# Substitutions in a minibinder against the exodeoxyribonuclease 7 small subunit

The target is the exodeoxyribonuclease 7 small subunit from Eubacteriales.

Target sequence: MRILRRRTMDKKMTFEEANEKLEQTVKSMEDKSLTLQQSVDLYAEACELLAYCMKELDSYKGQIENINERIKQINSEEEQA

Starting binder: LMKSQRKFLRAVFRLVVIAKAAAEGEEPEGDEEIAEEMTIDEGIAILDKVLSMKSSPHFQNLAKFFKQALELLKSLMQ

Computed backbone of the complex, before any changes:
């Protein structure tokens, strides 16, 4: 299934969108009036959002490490301004 | 992205506070204030305590998962 849309121009919104949703989900979990079922559903949602955010951060970490390695080893100084 | 990483860290800290309260059978209180003052090492210590308490397997899995998130963030912020 392929999904190529105009919104792909803003495709860097995935981590920040999930991060915002995670914050709202956690805030809802702090409500003392939740039923047991509501608490379980919110925990599941929070865990999925957390897993997604962690995946994006881990990918970002790898990209940063790769870029830093390239600057030191392949391309020398970029700060000659 | 560092600003987003700090926002994510606070969300994780709030989850840690909630998990601790649930494991102790208490209500989470002052969650926003506690999460803002918590350090990553403090969060990990709390999760280790939850893991030692023989809570339900569900809470054990959550605590383990939250600990992984904090460890990832710690490595990124170094």
């Amino acid at each position: 299934m392929r999904i190529l849309r105009r919104r792909t121009m803003d495709k860097k919104m995935t981590f920040e969108e999930a991060n915002e949703k995670l914050e709202q989900t956690v805030k809802s979990m702090e409500d003392k009036s939740l039923t047991l079922q509501q608490s379980v559903d919110l925990y599941a949602e929070a865990c999925e959002l957390l897993a997604y955010c962690m995946k994006e951060l881990d990918s970002y970490k790898g990209q940063i490490e790769n870029i830093n390695e390239r600057i030191k080893q392949i391309n020398s100084e970029e700060e000659q301004a | 992205l560092m600003k987003s990483q700090r926002k994510f860290l606070r969300a994780v800290f709030r989850l840690v506070v909630i998990a601790k309260a649930a494991a102790e059978g208490e209500e989470p209180e002052g969650d926003e204030e506690i999460a803002e003052e918590m350090t990553i090492d403090e969060g990990i210590a709390i999760l280790d305590k939850v893991l030692s308490m023989k809570s339900s397997p569900h809470f054990q899995n959550l605590a383990k998962f939250f600990k992984q998130a904090l460890e990832l963030l710690k490595s990124l912020m170094q």

All structures and binding effects here come from computer models, and none is measured.

1. Problem: The binder's Ser4 rests against target Phe15 and makes a backbone hydrogen bond to target Asn19. How would phenylalanine in place of Ser4 change the interaction? Solution: It is predicted to weaken it, so the starting design remains the reference, the best so far. No reliable bound structure emerges, perhaps because the site has little room for a ring.

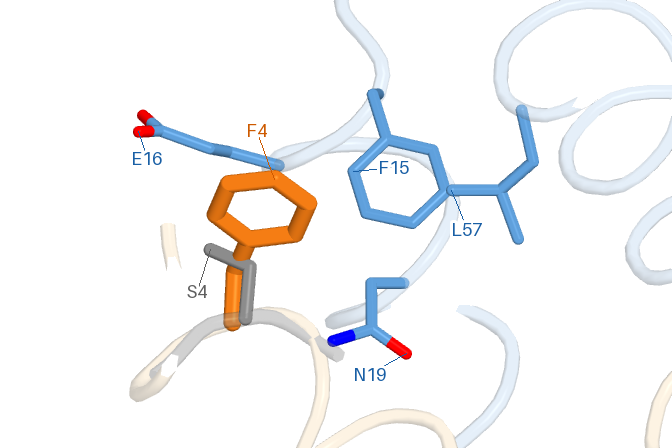
Phenylalanine in place of Ser4 near target Phe15 and Asn19, with the old side chain gray, the new one orange and target residues blue. Each close-up shows one of several predicted models, with close polar atoms joined by dashes; only those that persist from model to model count as bonds in the text.

2. Problem: The binder's Phe65 lies against target Cys47, Leu50, Ala51 and Met54. With alanine in its place, is the binder expected to keep, gain or lose binding? Solution: It is likely to lose binding. The modelled complex is uncertain, but a methyl group probably leaves much of this nonpolar patch uncovered.

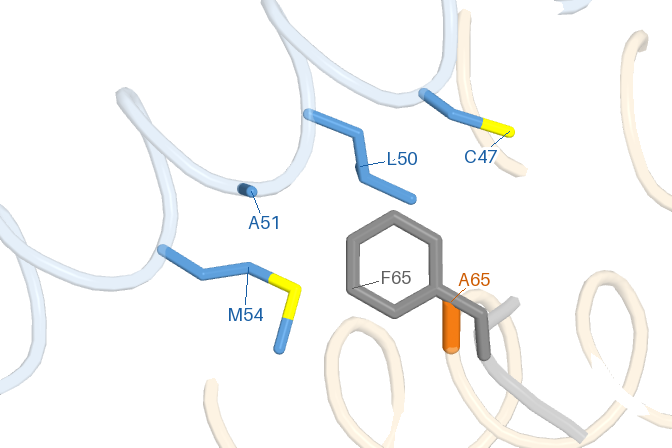
Alanine in place of Phe65, beside target Cys47, Leu50, Ala51 and Met54.

3. Problem: The binder's Leu15 touches target Val26 and Met29, its Leu62 meets target Tyr43, and its Phe65 covers the patch around target Leu50. Does methionine in place of Leu15, with tyrosines in place of Leu62 and Phe65, make a better or worse binder? Solution: A worse binder, by prediction. With three substitutions and no dependable structure, this round cannot single out a cause.

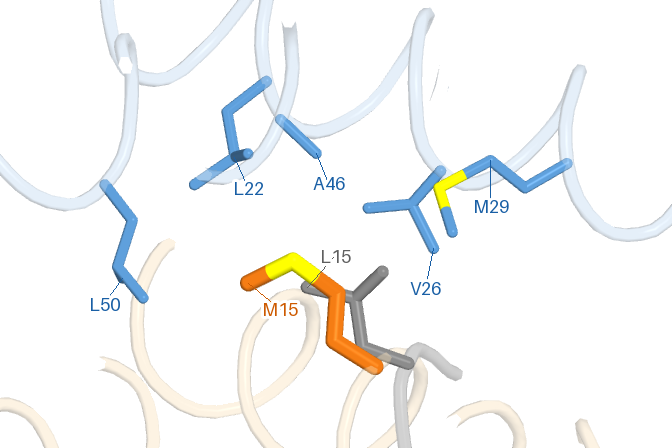
Methionine in place of Leu15, near target Val26, Met29 and Leu50.

4. Problem: The binder's Lys7 leans on target Asn19 and forms a salt bridge with target Glu23. Is a variant with histidine in place of Lys7 stronger or weaker than the reference? Solution: Weaker, as modelled. Its contacts are unresolved, but histidine, shorter and mostly uncharged, would struggle to keep the salt bridge.

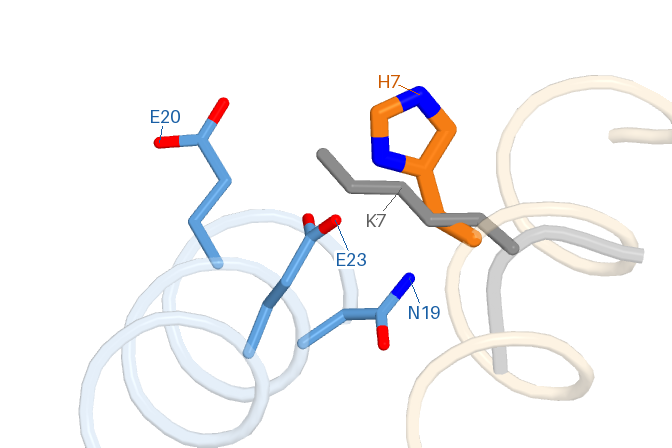
Histidine in place of Lys7, with target Asn19, Glu20 and Glu23.

5. Problem: The binder's Asp31 sits against target Glu30, bringing two negative charges together. What happens to binding with valine in place of Asp31? Solution: Predicted binding improves, and this variant becomes the reference. Valine still touches target Glu30, so the likely benefit is keeping the contact while removing the repulsion.

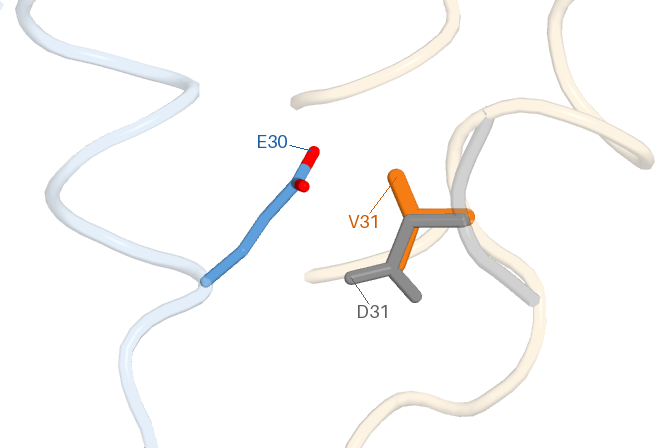
Valine in place of Asp31, next to target Glu30.

6. Problem: The binder's Leu15 nestles against target Val26 and Met29. How would methionine in place of Leu15, this time alone, change the interaction? Solution: It would weaken it greatly, the prediction says. No trustworthy arrangement results, though branched leucine may simply fit here better than a longer, more flexible chain.

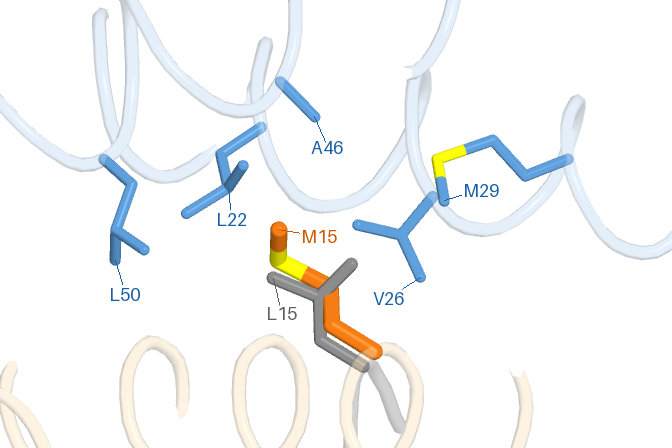
Methionine in place of Leu15, among target Leu22, Val26, Met29, Ala46 and Leu50.

7. Problem: The binder's Lys7 now pairs with target Glu20 and Glu23, its Ser75 grazes target Lys61, and its Leu76 contacts target Leu57 and Lys61. Would alanines in place of Lys7 and Ser75, plus phenylalanine in place of Leu76, keep, gain or lose binding? Solution: A large loss is expected, with no clear binding geometry. Alanine cannot form salt bridges and the ring may crowd its neighbours, but these effects cannot be separated.

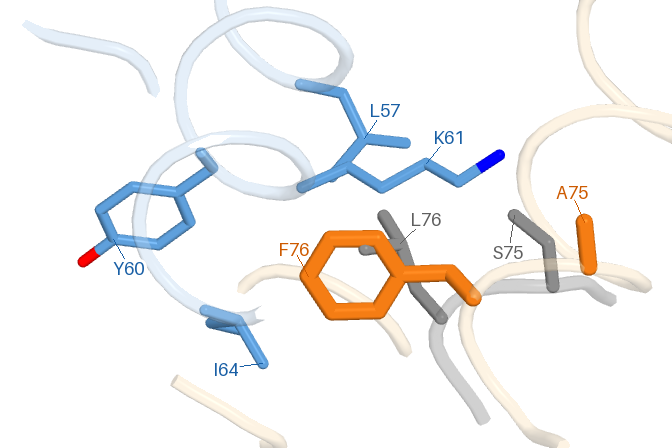
Phenylalanine in place of Leu76 and alanine in place of Ser75, near target Leu57 and Lys61.

8. Problem: The binder's Phe65 covers target Cys47, Leu50, Ala51 and Met54. Does tyrosine in its place, with nothing else changed, make a better or worse binder? Solution: A worse one, as computed. Its placement is uncertain, but burying a hydroxyl against nonpolar side chains is a plausible cost.

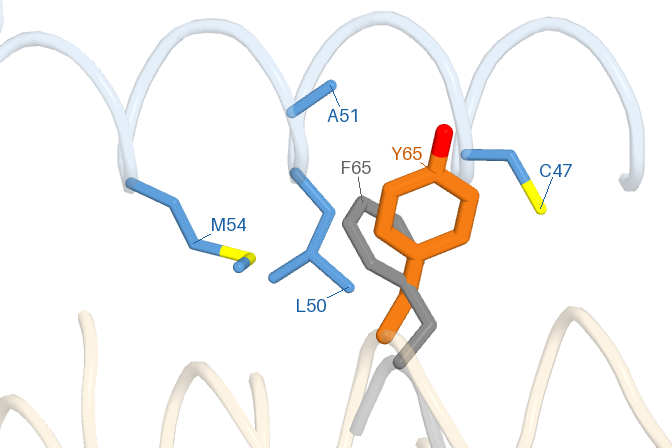
Tyrosine in place of Phe65, with target Cys47, Leu50, Ala51 and Met54.

9. Problem: The binder's Phe8 sits among target Phe15, Leu22, Leu50, Cys53 and Leu57, with a backbone hydrogen bond to target Asn19. Is a variant with tyrosine in place of Phe8 stronger or weaker than the reference? Solution: Far weaker, by prediction. The complex is poorly defined, and this greasy pocket probably offers the hydroxyl neither room nor a good partner.

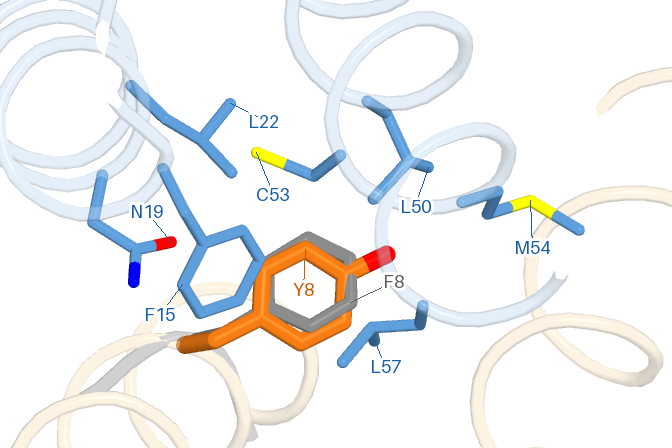
Tyrosine in place of Phe8, among target Phe15, Leu22, Leu50, Cys53 and Leu57.

10. Problem: The binder's Ile18 touches target Met29 and Glu30. What happens to binding with tyrosine in place of Ile18? Solution: Modelled binding deteriorates. The long aromatic side chain may be too bulky, although there is no reliable structure to show it.

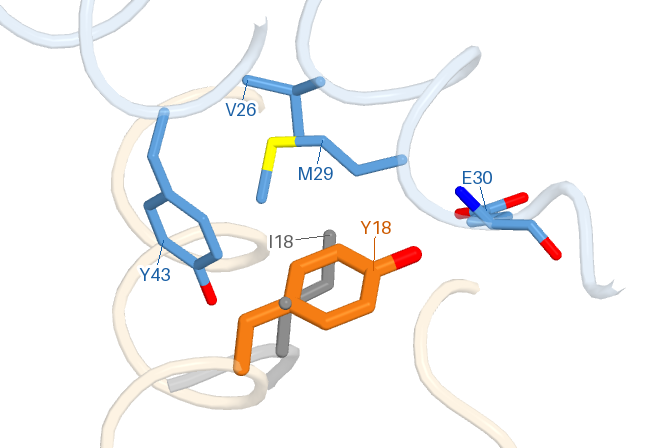
Tyrosine in place of Ile18, near target Val26, Met29, Glu30 and Tyr43.

11. Problem: The binder's Ala11 contacts target Leu22. How would asparagine in place of Ala11 change the interaction? Solution: It is predicted to strengthen it, and Asn11 joins Val31 in the reference. Asparagine touches target Leu22 and Glu23 and hydrogen-bonds to the backbone of target Asn19. Nearby, the binder's Arg14 gains a salt bridge with target Glu23, while its Phe8 loses the backbone bond to target Asn19. The new polar contacts apparently outweigh that loss.

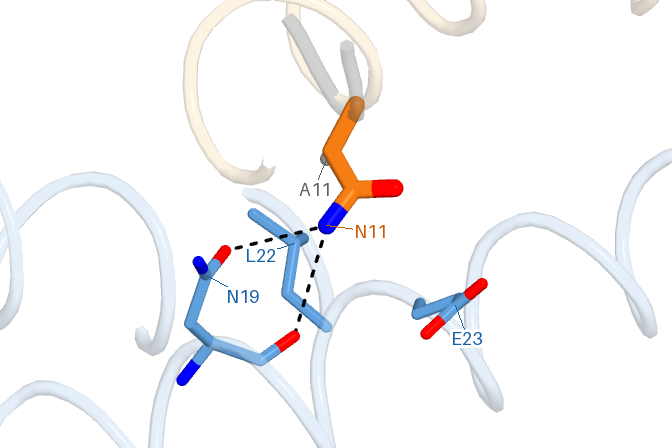
Asparagine in place of Ala11, beside target Asn19, Leu22 and Glu23.

12. Problem: The binder's Lys7 pairs with target Glu20 and Glu23, its Asn11 bonds to target Asn19, and its Phe65 spans the patch from target Cys47 to Met54. Would arginines in place of Lys7 and Asn11, plus tyrosine in place of Phe65, keep, gain or lose binding? Solution: A loss is expected. Arg11 bonds to target Asn19 and pairs with target Glu23, Arg7 turns to target Glu16, and Tyr65 retains only target Cys47, which the binder's Leu62 also reaches. Poorer coverage by tyrosine would fit round 8, but the arginines may contribute.

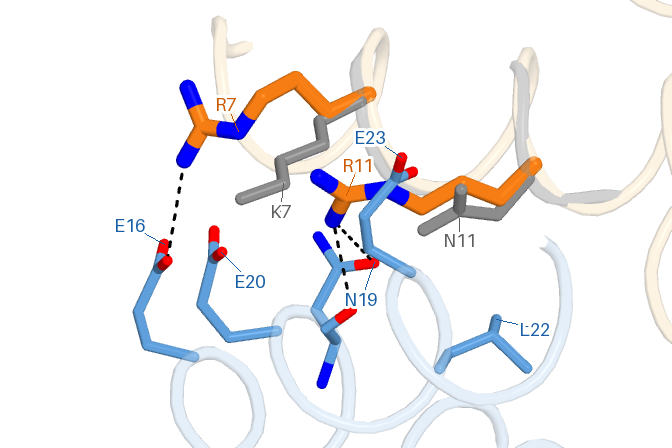
Arginines in place of Asn11 and Lys7, with target Glu16, Asn19, Glu20 and Glu23.

13. Problem: The binder's His58 and Phe59 only brush target Tyr43, while its Lys7 bridges target Glu20 and Glu23. Do arginine in place of Lys7, glutamate in place of His58 and valine in place of Phe59 make a better or worse binder? Solution: A worse binder, as modelled. Arg7 keeps the salt bridge to target Glu23 alone, Glu58 and Val59 find no lasting contact, and the binder's Ile18 parts from target Glu30. Any of these losses could matter.

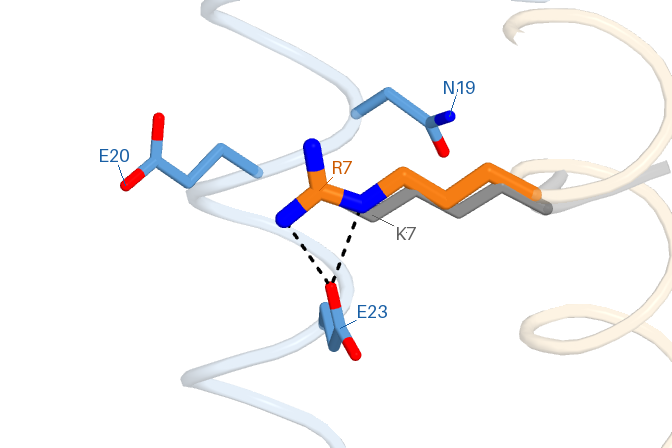
Arginine in place of Lys7, near target Asn19, Glu20 and Glu23.

14. Problem: The binder's Phe8 fills the pocket around target Leu22, its Leu15 meets target Val26 and Met29, and its Glu29 forms a salt bridge with target Lys32. Is a variant with tyrosine in place of Phe8, alanine in place of Leu15 and leucine in place of Glu29 stronger or weaker than the reference? Solution: Far weaker in the prediction, with no convincing complex. Tyr8 was costly alone in round 9, and shrinking Leu15 or removing the charge may add to the damage.

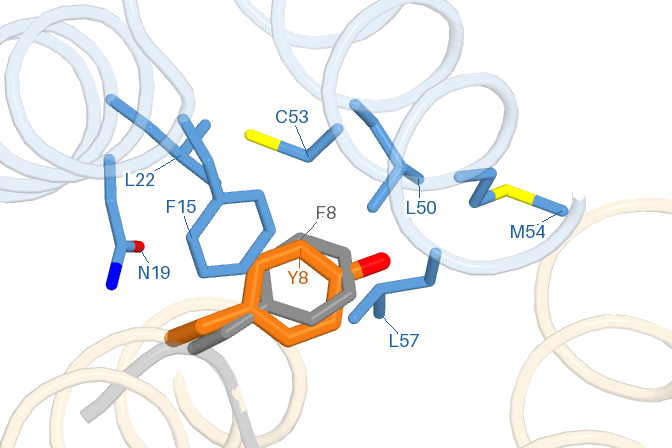
Tyrosine in place of Phe8, laid onto the earlier design's pose, near target Phe15, Leu22 and Leu50.

15. Problem: The binder's Val12 makes only glancing contact with target Leu50. What happens to binding with methionine in place of Val12? Solution: Predicted binding deteriorates sharply. Methionine does settle against target Leu50, so the contacts do not explain the result.

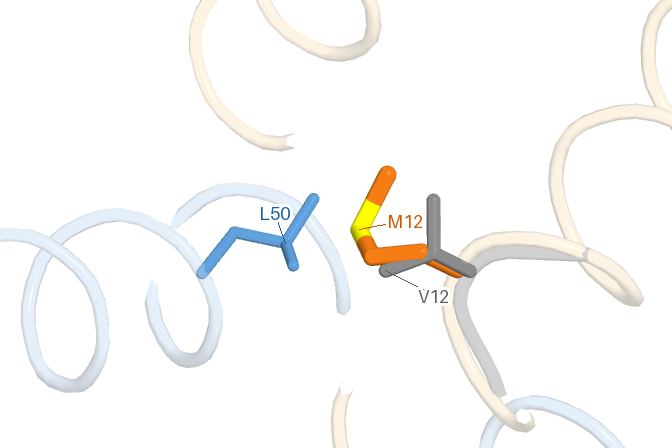
Methionine in place of Val12, beside target Leu50.

16. Problem: The binder's Lys7 touches target Asn19 and pairs with target Glu20 and Glu23. How would arginine in place of Lys7, on its own, change the interaction? Solution: Little change is predicted, and the reference keeps lysine. Arginine lies against target Asn19 and Glu20 and holds the Glu23 salt bridge, suggesting that either long, positive side chain serves.

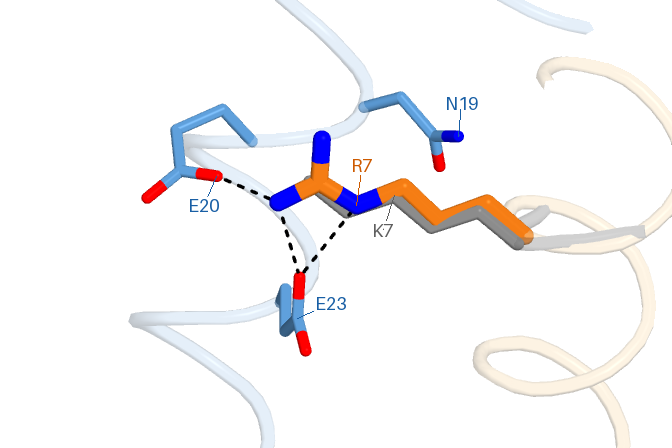
Arginine in place of Lys7, alongside target Asn19, Glu20 and Glu23.

17. Problem: The binder's Lys7 pairs with target Glu20 and Glu23, its Phe59 skims target Tyr43, and its Phe66 rests on target Leu50. Would arginine in place of Lys7, valine in place of Phe59 and alanine in place of Phe66 keep, gain or lose binding? Solution: A gain is expected, and all three enter the reference. Arg7 holds both salt bridges, Val59 sits against target Tyr43, and Ala66 hardly reaches target Leu50. The binder's His58 now meets target Val40 and Tyr43 and its Leu62 reaches target Cys47, though its Leu1 leaves target Tyr60. Removing two rings may let the binder's fourth helix settle closer, but no single substitution can take the credit.

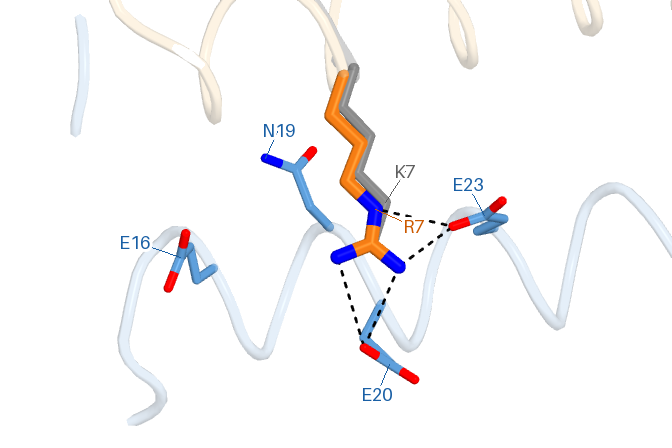
Arginine in place of Lys7, with target Glu16, Asn19, Glu20 and Glu23.

18. Problem: The binder's Ser75 hydrogen-bonds to target Lys61. Does alanine in place of Ser75 make a better or worse binder? Solution: Neither; predicted binding stays comparable, and the reference keeps serine. Alanine only grazes target Lys61, so the bond probably adds little, perhaps because water competes for it.

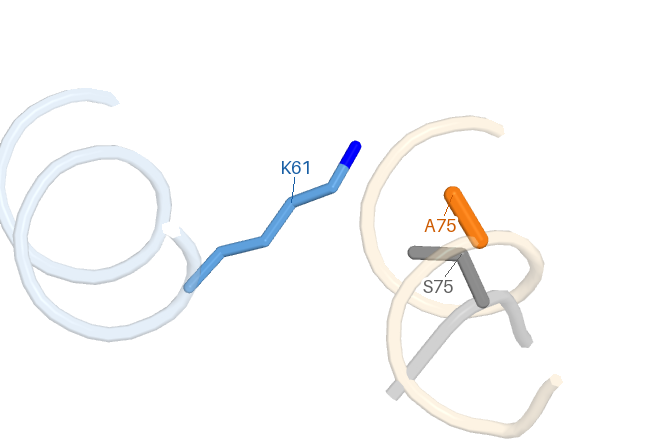
Alanine in place of Ser75, next to target Lys61.

The best design overall comes from round 17. It carries Arg7, Asn11, Val31, Val59 and Ala66, and is predicted to bind far better than the starting design.

Final binder: LMKSQRRFLRNVFRLVVIAKAAAEGEEPEGVEEIAEEMTIDEGIAILDKVLSMKSSPHVQNLAKFAKQALELLKSLMQ

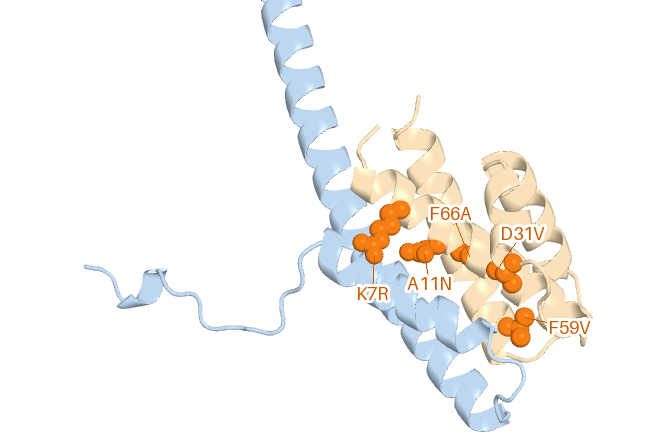
The whole final complex, with the target pale blue, the binder pale orange and side chains that differ from the start as orange spheres.

Against this target, the predictions favor a closely fitted nonpolar core on the binder's first and fourth helices. That means phenylalanine at 8 for the pocket around target Leu22, phenylalanine at 65 for the patch from target Cys47 to Met54, and branched leucine and isoleucine at 15 and 18 beside target Met29.

Around that core, they favor lysine or arginine at binder position 7 facing target Glu20 and Glu23, asparagine at 11 to bond with the target's backbone, and uncharged valine at 31 beside target Glu30. Smaller side chains at 59 and 66 do well together, alongside the binder's Arg7 and His58, while position 75 accepts serine or alanine. The binder should avoid tyrosine at 8 or 65, alanine at 65, histidine at 7, methionine at 12 or 15, large rings at 4 or 18, and a negative charge at 31.